Designing a minibinder against a cytidine deaminase

An exposed strand edge poses two chemical problems for a binder. Its backbone needs hydrogen-bond partners to replace water, while the greasy side chains beside it need nonpolar cover. The target here was a cytidine deaminase from the Patescibacteria group, possibly a single domain of it, and the binder was a 77-residue miniprotein. All structures and changes in binding were computed, and none was checked by experiment.

Target sequence: MGQERLLKLLSAAVDVRQNAYAPYSNYKVGAAILTEKGKIYTGANNEFATYSETGHAEGNAIAKAISEGEAQDKRTFIKAIAVVHEGAAASGPCGRCRQCIAEHADNALIVVATPKSEITMVTSLVSLFPYAFTPRDLGIK

Starting binder: SKMIFILQISPNERLIFEATDKEVYVLSENKKGGKYTEKKISHEEAYKILRSAYKTVKSEVDKDNIRIFKDFLEESQ

Computed backbone of the complex, before any changes:
């Protein structure tokens, strides 16, 4: 993936973060996924008074892509994901979100950045989650 | 500023780099969890490790990640 595409992905995650609904924590997260077809889909977190109902930015970006039909041709449509928040540098996608990404990627680039587009973590799905249980473990391509 | 780079270099081992404008640290973590060697390294040592890792990794994602981290190290000098 070229530097121009990476910057576009980061910018999309920075922009969507501004739309986060986080009145209880004030912790706003934006996410952007790049698909194998070259499309970008975004999501921001959405909180509820009951924390168990909270939507994560990563999951919301994936849900948007699915609603736009991206899973119809190929289950593994995620090429890269950017996550933007103000948290500590070591705050990558949570375990649930890693599993959600692994549903739609054999591997993916993962970048975490600040709202000023300063990269704080670079990794891959496989490097972050090397022993994931995936659809391939059930025989699904 | 600080950047973390995490790279699985074999089925049983991953490298975790932590870099600031002034210092680079590398940590090796294996599958049994918790056995590791943390070491402060020079930029030249980091480039040597990254060059070797670039030859070893098979996915283009991992190669792209190595380039991104290398660019960060060059910009921080």
């Amino acid at each position: 993936m070229g530097q121009e595409r990476l910057l576009k992905l980061l910018s999309a995650a920075v922009d969507v973060r501004q739309n986060a609904y986080a009145p209880y924590s004030n912790y706003k997260v934006g996410a952007a996924i790049l698909t194998e077809k070259g499309k970008i889909y975004t999501g921001a977190n959405n909180e509820f008074a009951t924390y168990s109902e909270t939507g994560h930015a990563e999951g919301n970006a994936i849900a948007k892509a699915i609603s736009e039909g991206e899973a119809q041709d190929k289950r593994t449509f995620i090429k890269a994901i950017a996550v933007v928040h103000e948290g500590a540098a070591a705050s990558g996608p949570c375990g649930r979100c890693r599993q959600c990404i692994a549903e739609h990627a054999d591997n993916a680039l993962i970048v975490v950045a600040t709202p000023k587009s300063e990269i704080t973590m670079v990794t891959s799905l496989v490097s972050l989650f090397p022993y994931a249980f995936t659809p391939r473990d059930l025989g699904i391509k | 500023s600080k950047m973390i780079f995490i790279l699985q270099i074999s089925p049983n081992e991953r490298l975790i780099f932590e870099a600031t404008d002034k210092e680079v640290y590398v940590l090796s973590e294996n599958k049994k969890g918790g056995k590791y060697t943390e070491k402060k390294i020079s930029h030249e040592e980091a480039y040597k490790i990254l060059r070797s890792a670039y030859k070893t990794v098979k996915s283009e994602v991992d190669k792209d990640n190595i380039r991104i981290f290398k660019d960060f190290l060059e910009e921080s000098q």

In the starting model, the binder's first strand paired with the target strand running from Thr120 to Ser124. Its second helix lay across target Leu109 and Val122, and its loops reached target Tyr131. Each mutant was made from, and compared with, the best design so far, called the parent sequence. Mutations always refer to the binder.

The first mutant, Ile4Met in the pairing strand, left predicted affinity about the same. Methionine gave up contact with target Ala90 but still lay against Met121 and kept the backbone hydrogen bonds to Thr120 and Val122. Those bonds do not involve the side chain, which may explain the tolerance. The parent sequence stayed.

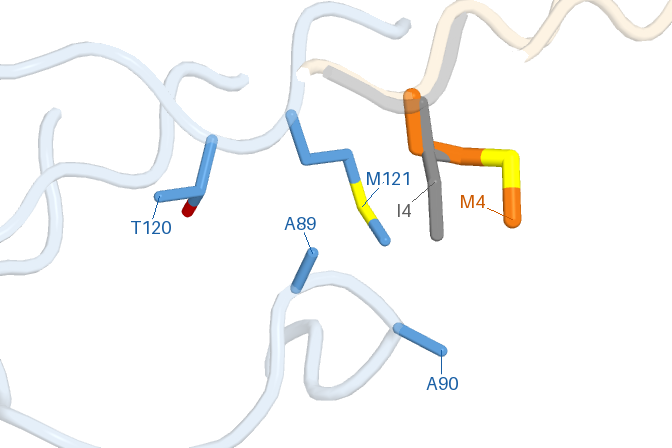
Ile4Met near target Ala90, Thr120 and Met121, with the old side chain gray, the new one orange and target residues blue. The close-ups each come from a single predicted structure, whose polar contacts are dashed; only those that persist from model to model count as bonds in the text.

With Met3Gln in the first strand and Val61Thr in the second helix, predicted affinity fell. Met3 had rested on target Ile119, which glutamine only grazed, while Thr61 kept valine's contacts with target Asn107, Ala108 and Leu109. Both mutations put polar groups where nonpolar ones had been, but their effects could not be separated. Neither was kept.

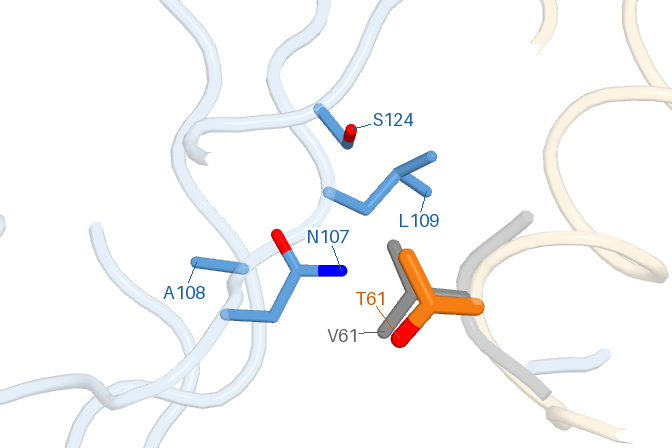
Val61Thr beside target Asn107, Ala108, Leu109 and Ser124.

Combining Ile6Glu with Val61Ile gave a mutant expected to be a much weaker binder. Ile6, in the pairing strand, had touched target Met121 and Ser127. Glutamate lost the Ser127 contact and a backbone hydrogen bond to Thr123, whereas Ile61 kept valine's partners. Partly burying a charge against methionine is costly, so Glu6 was the likelier cause, though it was not tested alone. The pair was discarded.

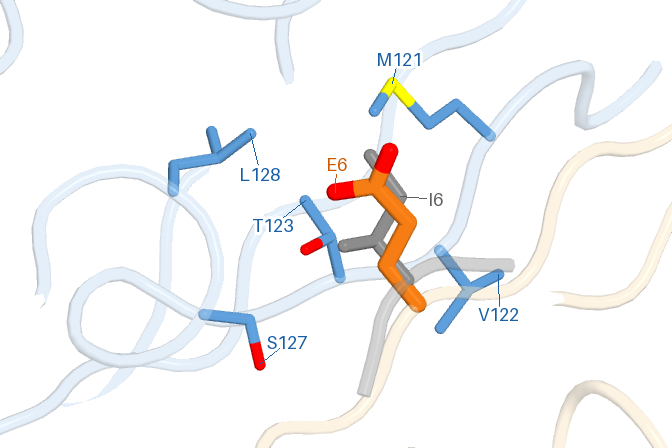
Ile6Glu among target Met121, Val122, Thr123, Ser127 and Leu128.

Predicted affinity also fell with Ile68Val, in the second helix. Isoleucine had spanned target Leu6 and Val122, but valine, one carbon shorter, reached only Val122. The extra length apparently mattered for covering this nonpolar patch, and Ile68 remained.

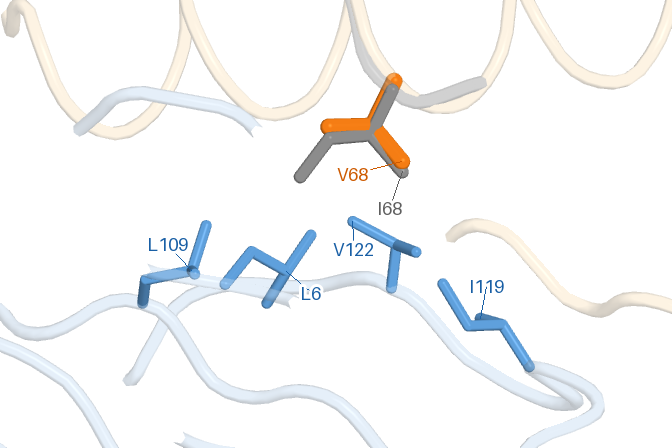
Ile68Val with target Leu6, Leu109, Ile119 and Val122.

A mutant carrying Ile6Ala, Leu7His, Asp62Thr and Asn65Gln was expected to be a weaker binder. Ala6 preserved the backbone bonds but no longer reached target Met121 or Ser127, and position 7 stayed peripheral. In the helix, Thr62 lost aspartate's hydrogen bond to target Ser124, and Gln65 lost asparagine's bond to the Thr123 backbone. Any of these losses could have contributed, and all four mutations were dropped.

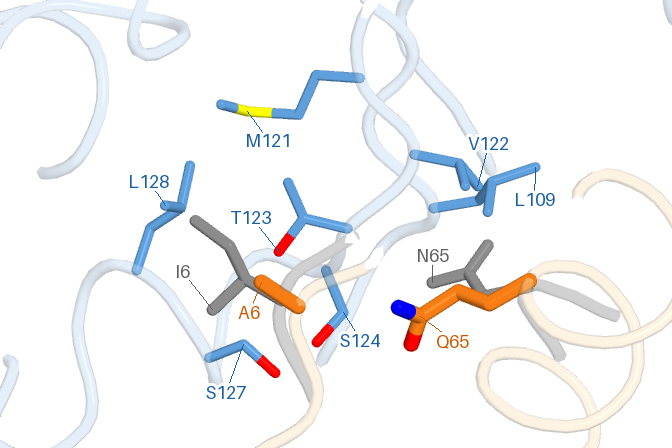
Ile6Ala and Asn65Gln around target Leu109, Met121 to Ser124, Ser127 and Leu128.

Val61Thr with Asn65His lowered predicted affinity. Histidine touched target Asn107 and Leu109 but lost asparagine's hold on Val122 and Thr123. Thr61 now made only glancing contact with Asn107, and two other helix contacts disappeared, from Asp62 to target Ser124 and from Ile68 to target Val122. Perhaps the bulky ring kept the helix from seating properly. The parent sequence was unchanged.

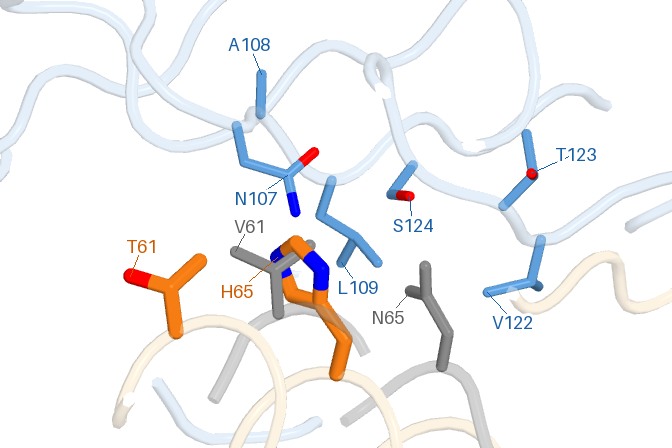
Asn65His and Val61Thr facing target Asn107 to Leu109 and Val122 to Ser124.

When Gln8Leu was paired with Val61Thr, predicted affinity rose. At the end of the first strand, Leu8 kept glutamine's backbone bond to target Ser127 and its contacts with Ser127 and Pro130, offering the proline ring a more nonpolar neighbor. Thr61 gave up target Ala108 but gained a hydrogen bond to the Asn107 backbone. Since Val61Thr had also appeared in two weaker mutants, leucine plausibly helped, although neither mutation was isolated. This became the parent sequence.

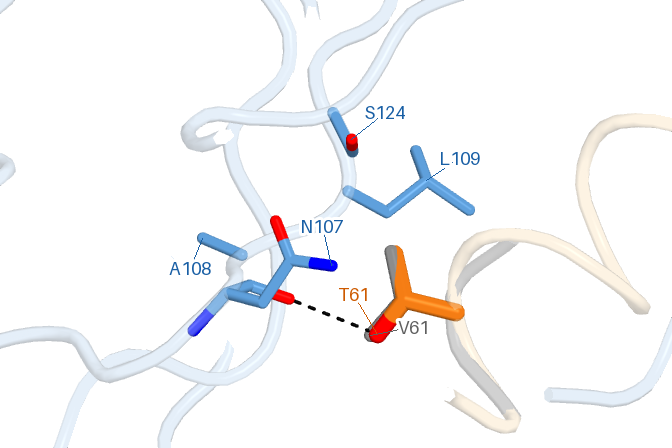
Val61Thr next to target Asn107, Ala108, Leu109 and Ser124.

Met3Gln alone made little difference to predicted affinity. Glutamine retained methionine's contacts with target Ile119 and Val122, added Thr120, and hydrogen-bonded to the Ile119 backbone. Meanwhile, binder Ser59 and Thr61 lost their bonds to target Asn107, possibly cancelling the gain. The mutation was not adopted.

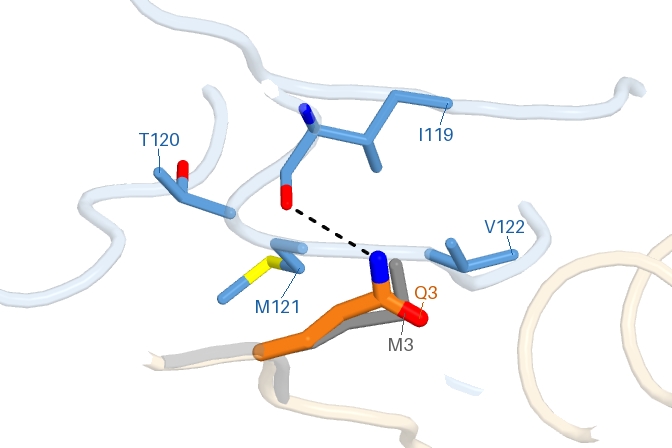
Met3Gln alongside target Ile119, Thr120, Met121 and Val122.

Predicted affinity likewise held steady with Pro11Leu, in the loop after the first strand. Leucine kept the backbone hydrogen bond to target Tyr131 and added packing against that residue. Other contacts came and went, including the loss of binder Ile6 against target Ser127, so the added contact brought no net benefit. Proline stayed.

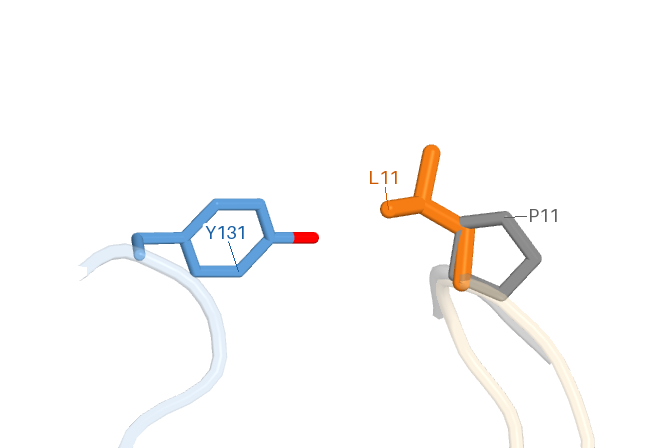
Pro11Leu beside target Tyr131.

The mutant with Lys2Ser and Met3Gln was expected to be a far weaker binder. Its pose shifted, and binder Ile6 came away from target Met121. Gln3 still bonded to the target Ile119 backbone but packed only against Thr120. Because Met3Gln alone had been neutral in this parent sequence, the comparison implicated Lys2Ser, at least alongside Gln3. Lys2 had only brushed target Ala89, Ile119 and Thr120, so its direct contacts did not explain so large a fall. The mutant was set aside.

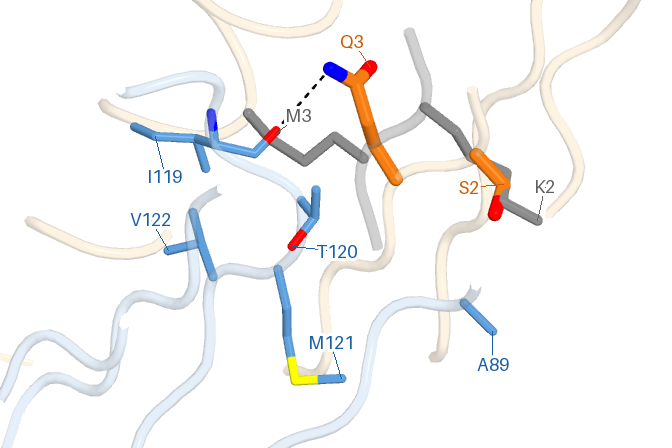
Met3Gln and Lys2Ser near target Ala89 and Ile119 to Val122.

Asn65Val, in the second helix, raised predicted affinity. Asparagine had touched target Leu109 and Val122 and hydrogen-bonded to the Thr123 backbone. Valine surrendered that bond and the Leu109 contact, lying instead against Val122, Thr123 and Ser124, while binder Asp62 gained a bond to target Asn107. A buried amide must repay the cost of shedding water, and a compact hydrocarbon probably suited this spot better. That reading also fitted the weaker mutants containing the larger, polar Gln65 and His65. Val65 was carried forward.

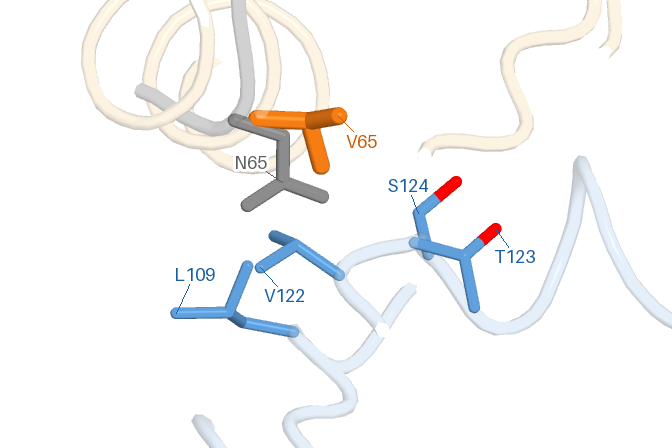
Asn65Val against target Leu109, Val122, Thr123 and Ser124.

Two loop mutations, Lys31Leu and Ser59Gln, produced what was expected to be a stronger binder. Lysine had touched only target Tyr131, whereas leucine covered both Pro130 and Tyr131, whose rings suit a nonpolar partner. Gln59 maintained serine's hydrogen bond to target Asn107. Elsewhere, binder Asn12 bonded to target Tyr131 and binder Phe69 met target Val122, though Thr61 lost its hydrogen bond. The credit could not be divided, and both mutations entered the parent sequence.

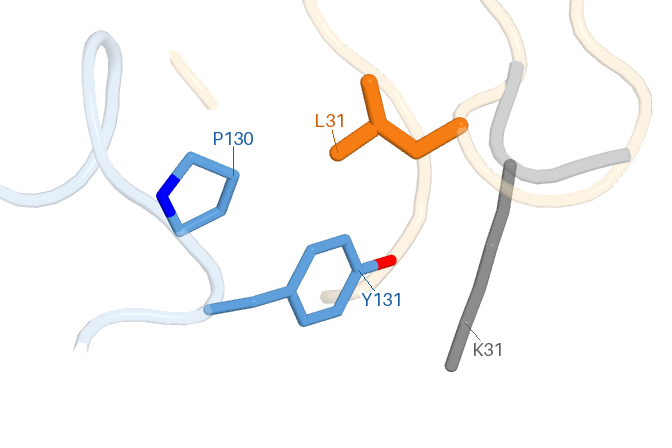
Lys31Leu beside target Pro130 and Tyr131.

With Met3Tyr, predicted affinity fell. Tyrosine lay against target Ile119, as methionine had, and gained no new partner, while binder Phe69 lost contact with target Val122. A rigid ring may have fitted here less easily than flexible methionine or glutamine. The mutation was rejected.

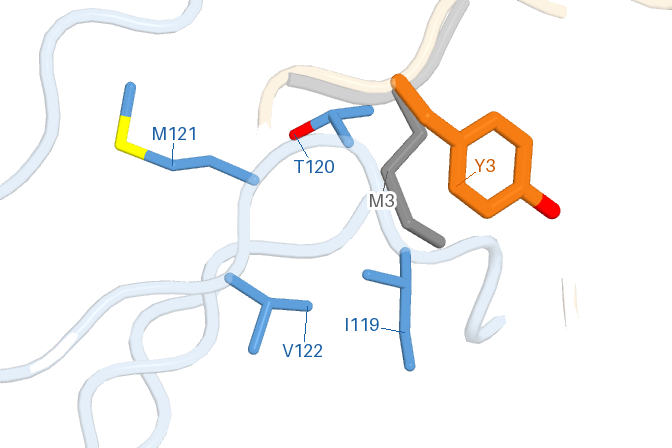
Met3Tyr near target Ile119, Thr120, Met121 and Val122.

Predicted affinity rose for the combination of Met3Gln, Ile4Met, Phe5Leu and Leu27Arg. Gln3 bonded to the target Ile119 backbone and added contact with Thr120. Met4 kept the strand pairing and target Met121 but released Ala90. Leu5 scarcely reached target Val122, where phenylalanine had rested, and position 27, in the third strand, had no lasting target contact before or after. Binder Ile6 also gained target Leu128, and Pro11 regained its backbone bond to target Tyr131. The strand may have settled more favorably, but Met3Gln and Ile4Met had each been neutral in earlier backgrounds, and no single cause emerged. All four were kept.

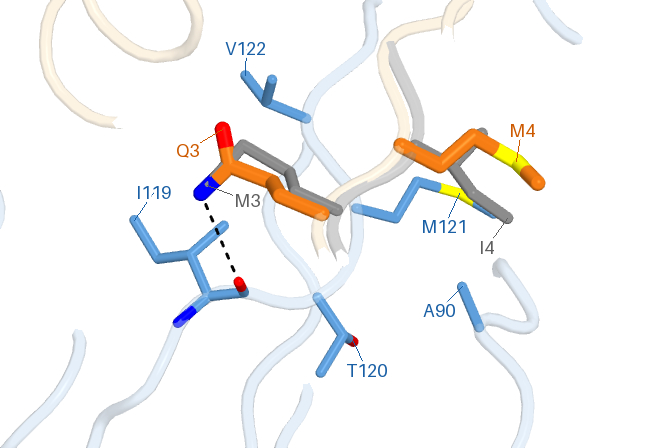
Ile4Met and Met3Gln along target Ala90 and Ile119 to Val122.

Asp64Gly, in the second helix, left predicted affinity essentially unchanged. Aspartate had touched target Met1 and hydrogen-bonded to its backbone, and glycine did neither. Chain ends are often mobile, which may have made these contacts worth little. The parent sequence retained Asp64.

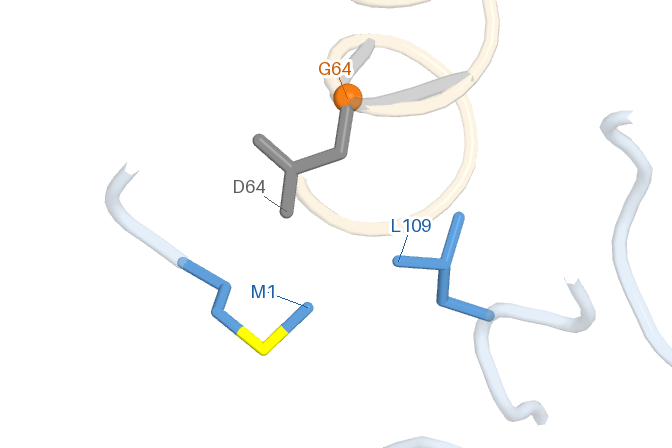
Asp64Gly with target Met1 and Leu109.

Leu7Phe together with Phe69Val brought a steep fall in predicted affinity. Position 7 still only skimmed target Ser127, and Val69 still touched target Val122. The losses appeared elsewhere, as binder Ile6 left target Met121 and Leu128, and Pro11 lost its bond to target Tyr131. Adding bulk to the strand while removing it from the helix may have disturbed the binder's own packing, but neither mutation was tested alone. Both were discarded.

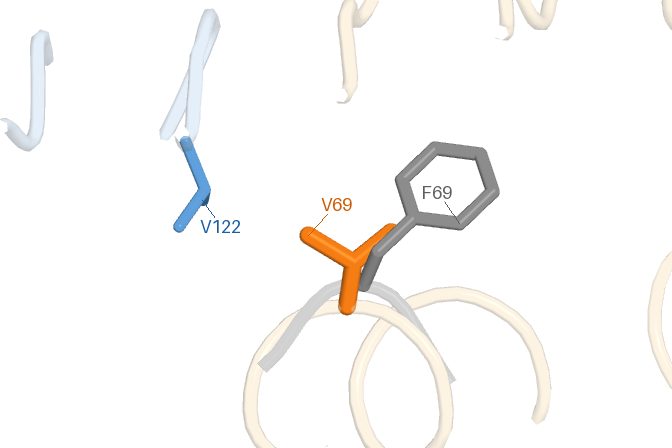
Phe69Val beside target Val122.

The best design overall was therefore the parent sequence carrying Met3Gln, Ile4Met, Phe5Leu, Gln8Leu, Leu27Arg, Lys31Leu, Ser59Gln, Val61Thr and Asn65Val. It was expected to be a much stronger binder than the starting design, and its interface was modelled with confidence.

Final binder: SKQMLILLISPNERLIFEATDKEVYVRSENLKGGKYTEKKISHEEAYKILRSAYKTVKQETDKDVIRIFKDFLEESQ

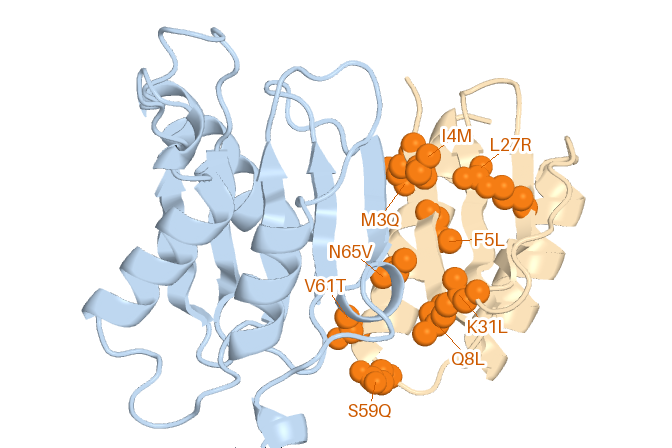
The final complex, with the target pale blue, the binder pale orange and side chains that differ from the start shown as orange spheres.

For this target, the predictions favored a paired strand with nonpolar cover on both sides. Binder positions 4 and 6 supplied backbone bonds to target Thr120, Val122 and Thr123. Position 4 accepted isoleucine or methionine, while isoleucine at 6 covered target Met121 and Leu128. On the helix, the predictions favored compact valine at 65 and the reach of isoleucine at 68, with Phe69 joining them around target Val122. Leucines at 8 and 31, near target Pro130, and polar residues at 59, 61 and 62, around target Asn107 and Ser124, belonged to the best combination, though their individual worth was unresolved.

The predictions argued against shortening Ile68, placing tyrosine at 3, or replacing Lys2 with serine beside Gln3. With less certainty, because the mutations came in groups, they also disfavored a charged or tiny residue at 6, a larger polar one at 65, and phenylalanine at 7 together with valine at 69.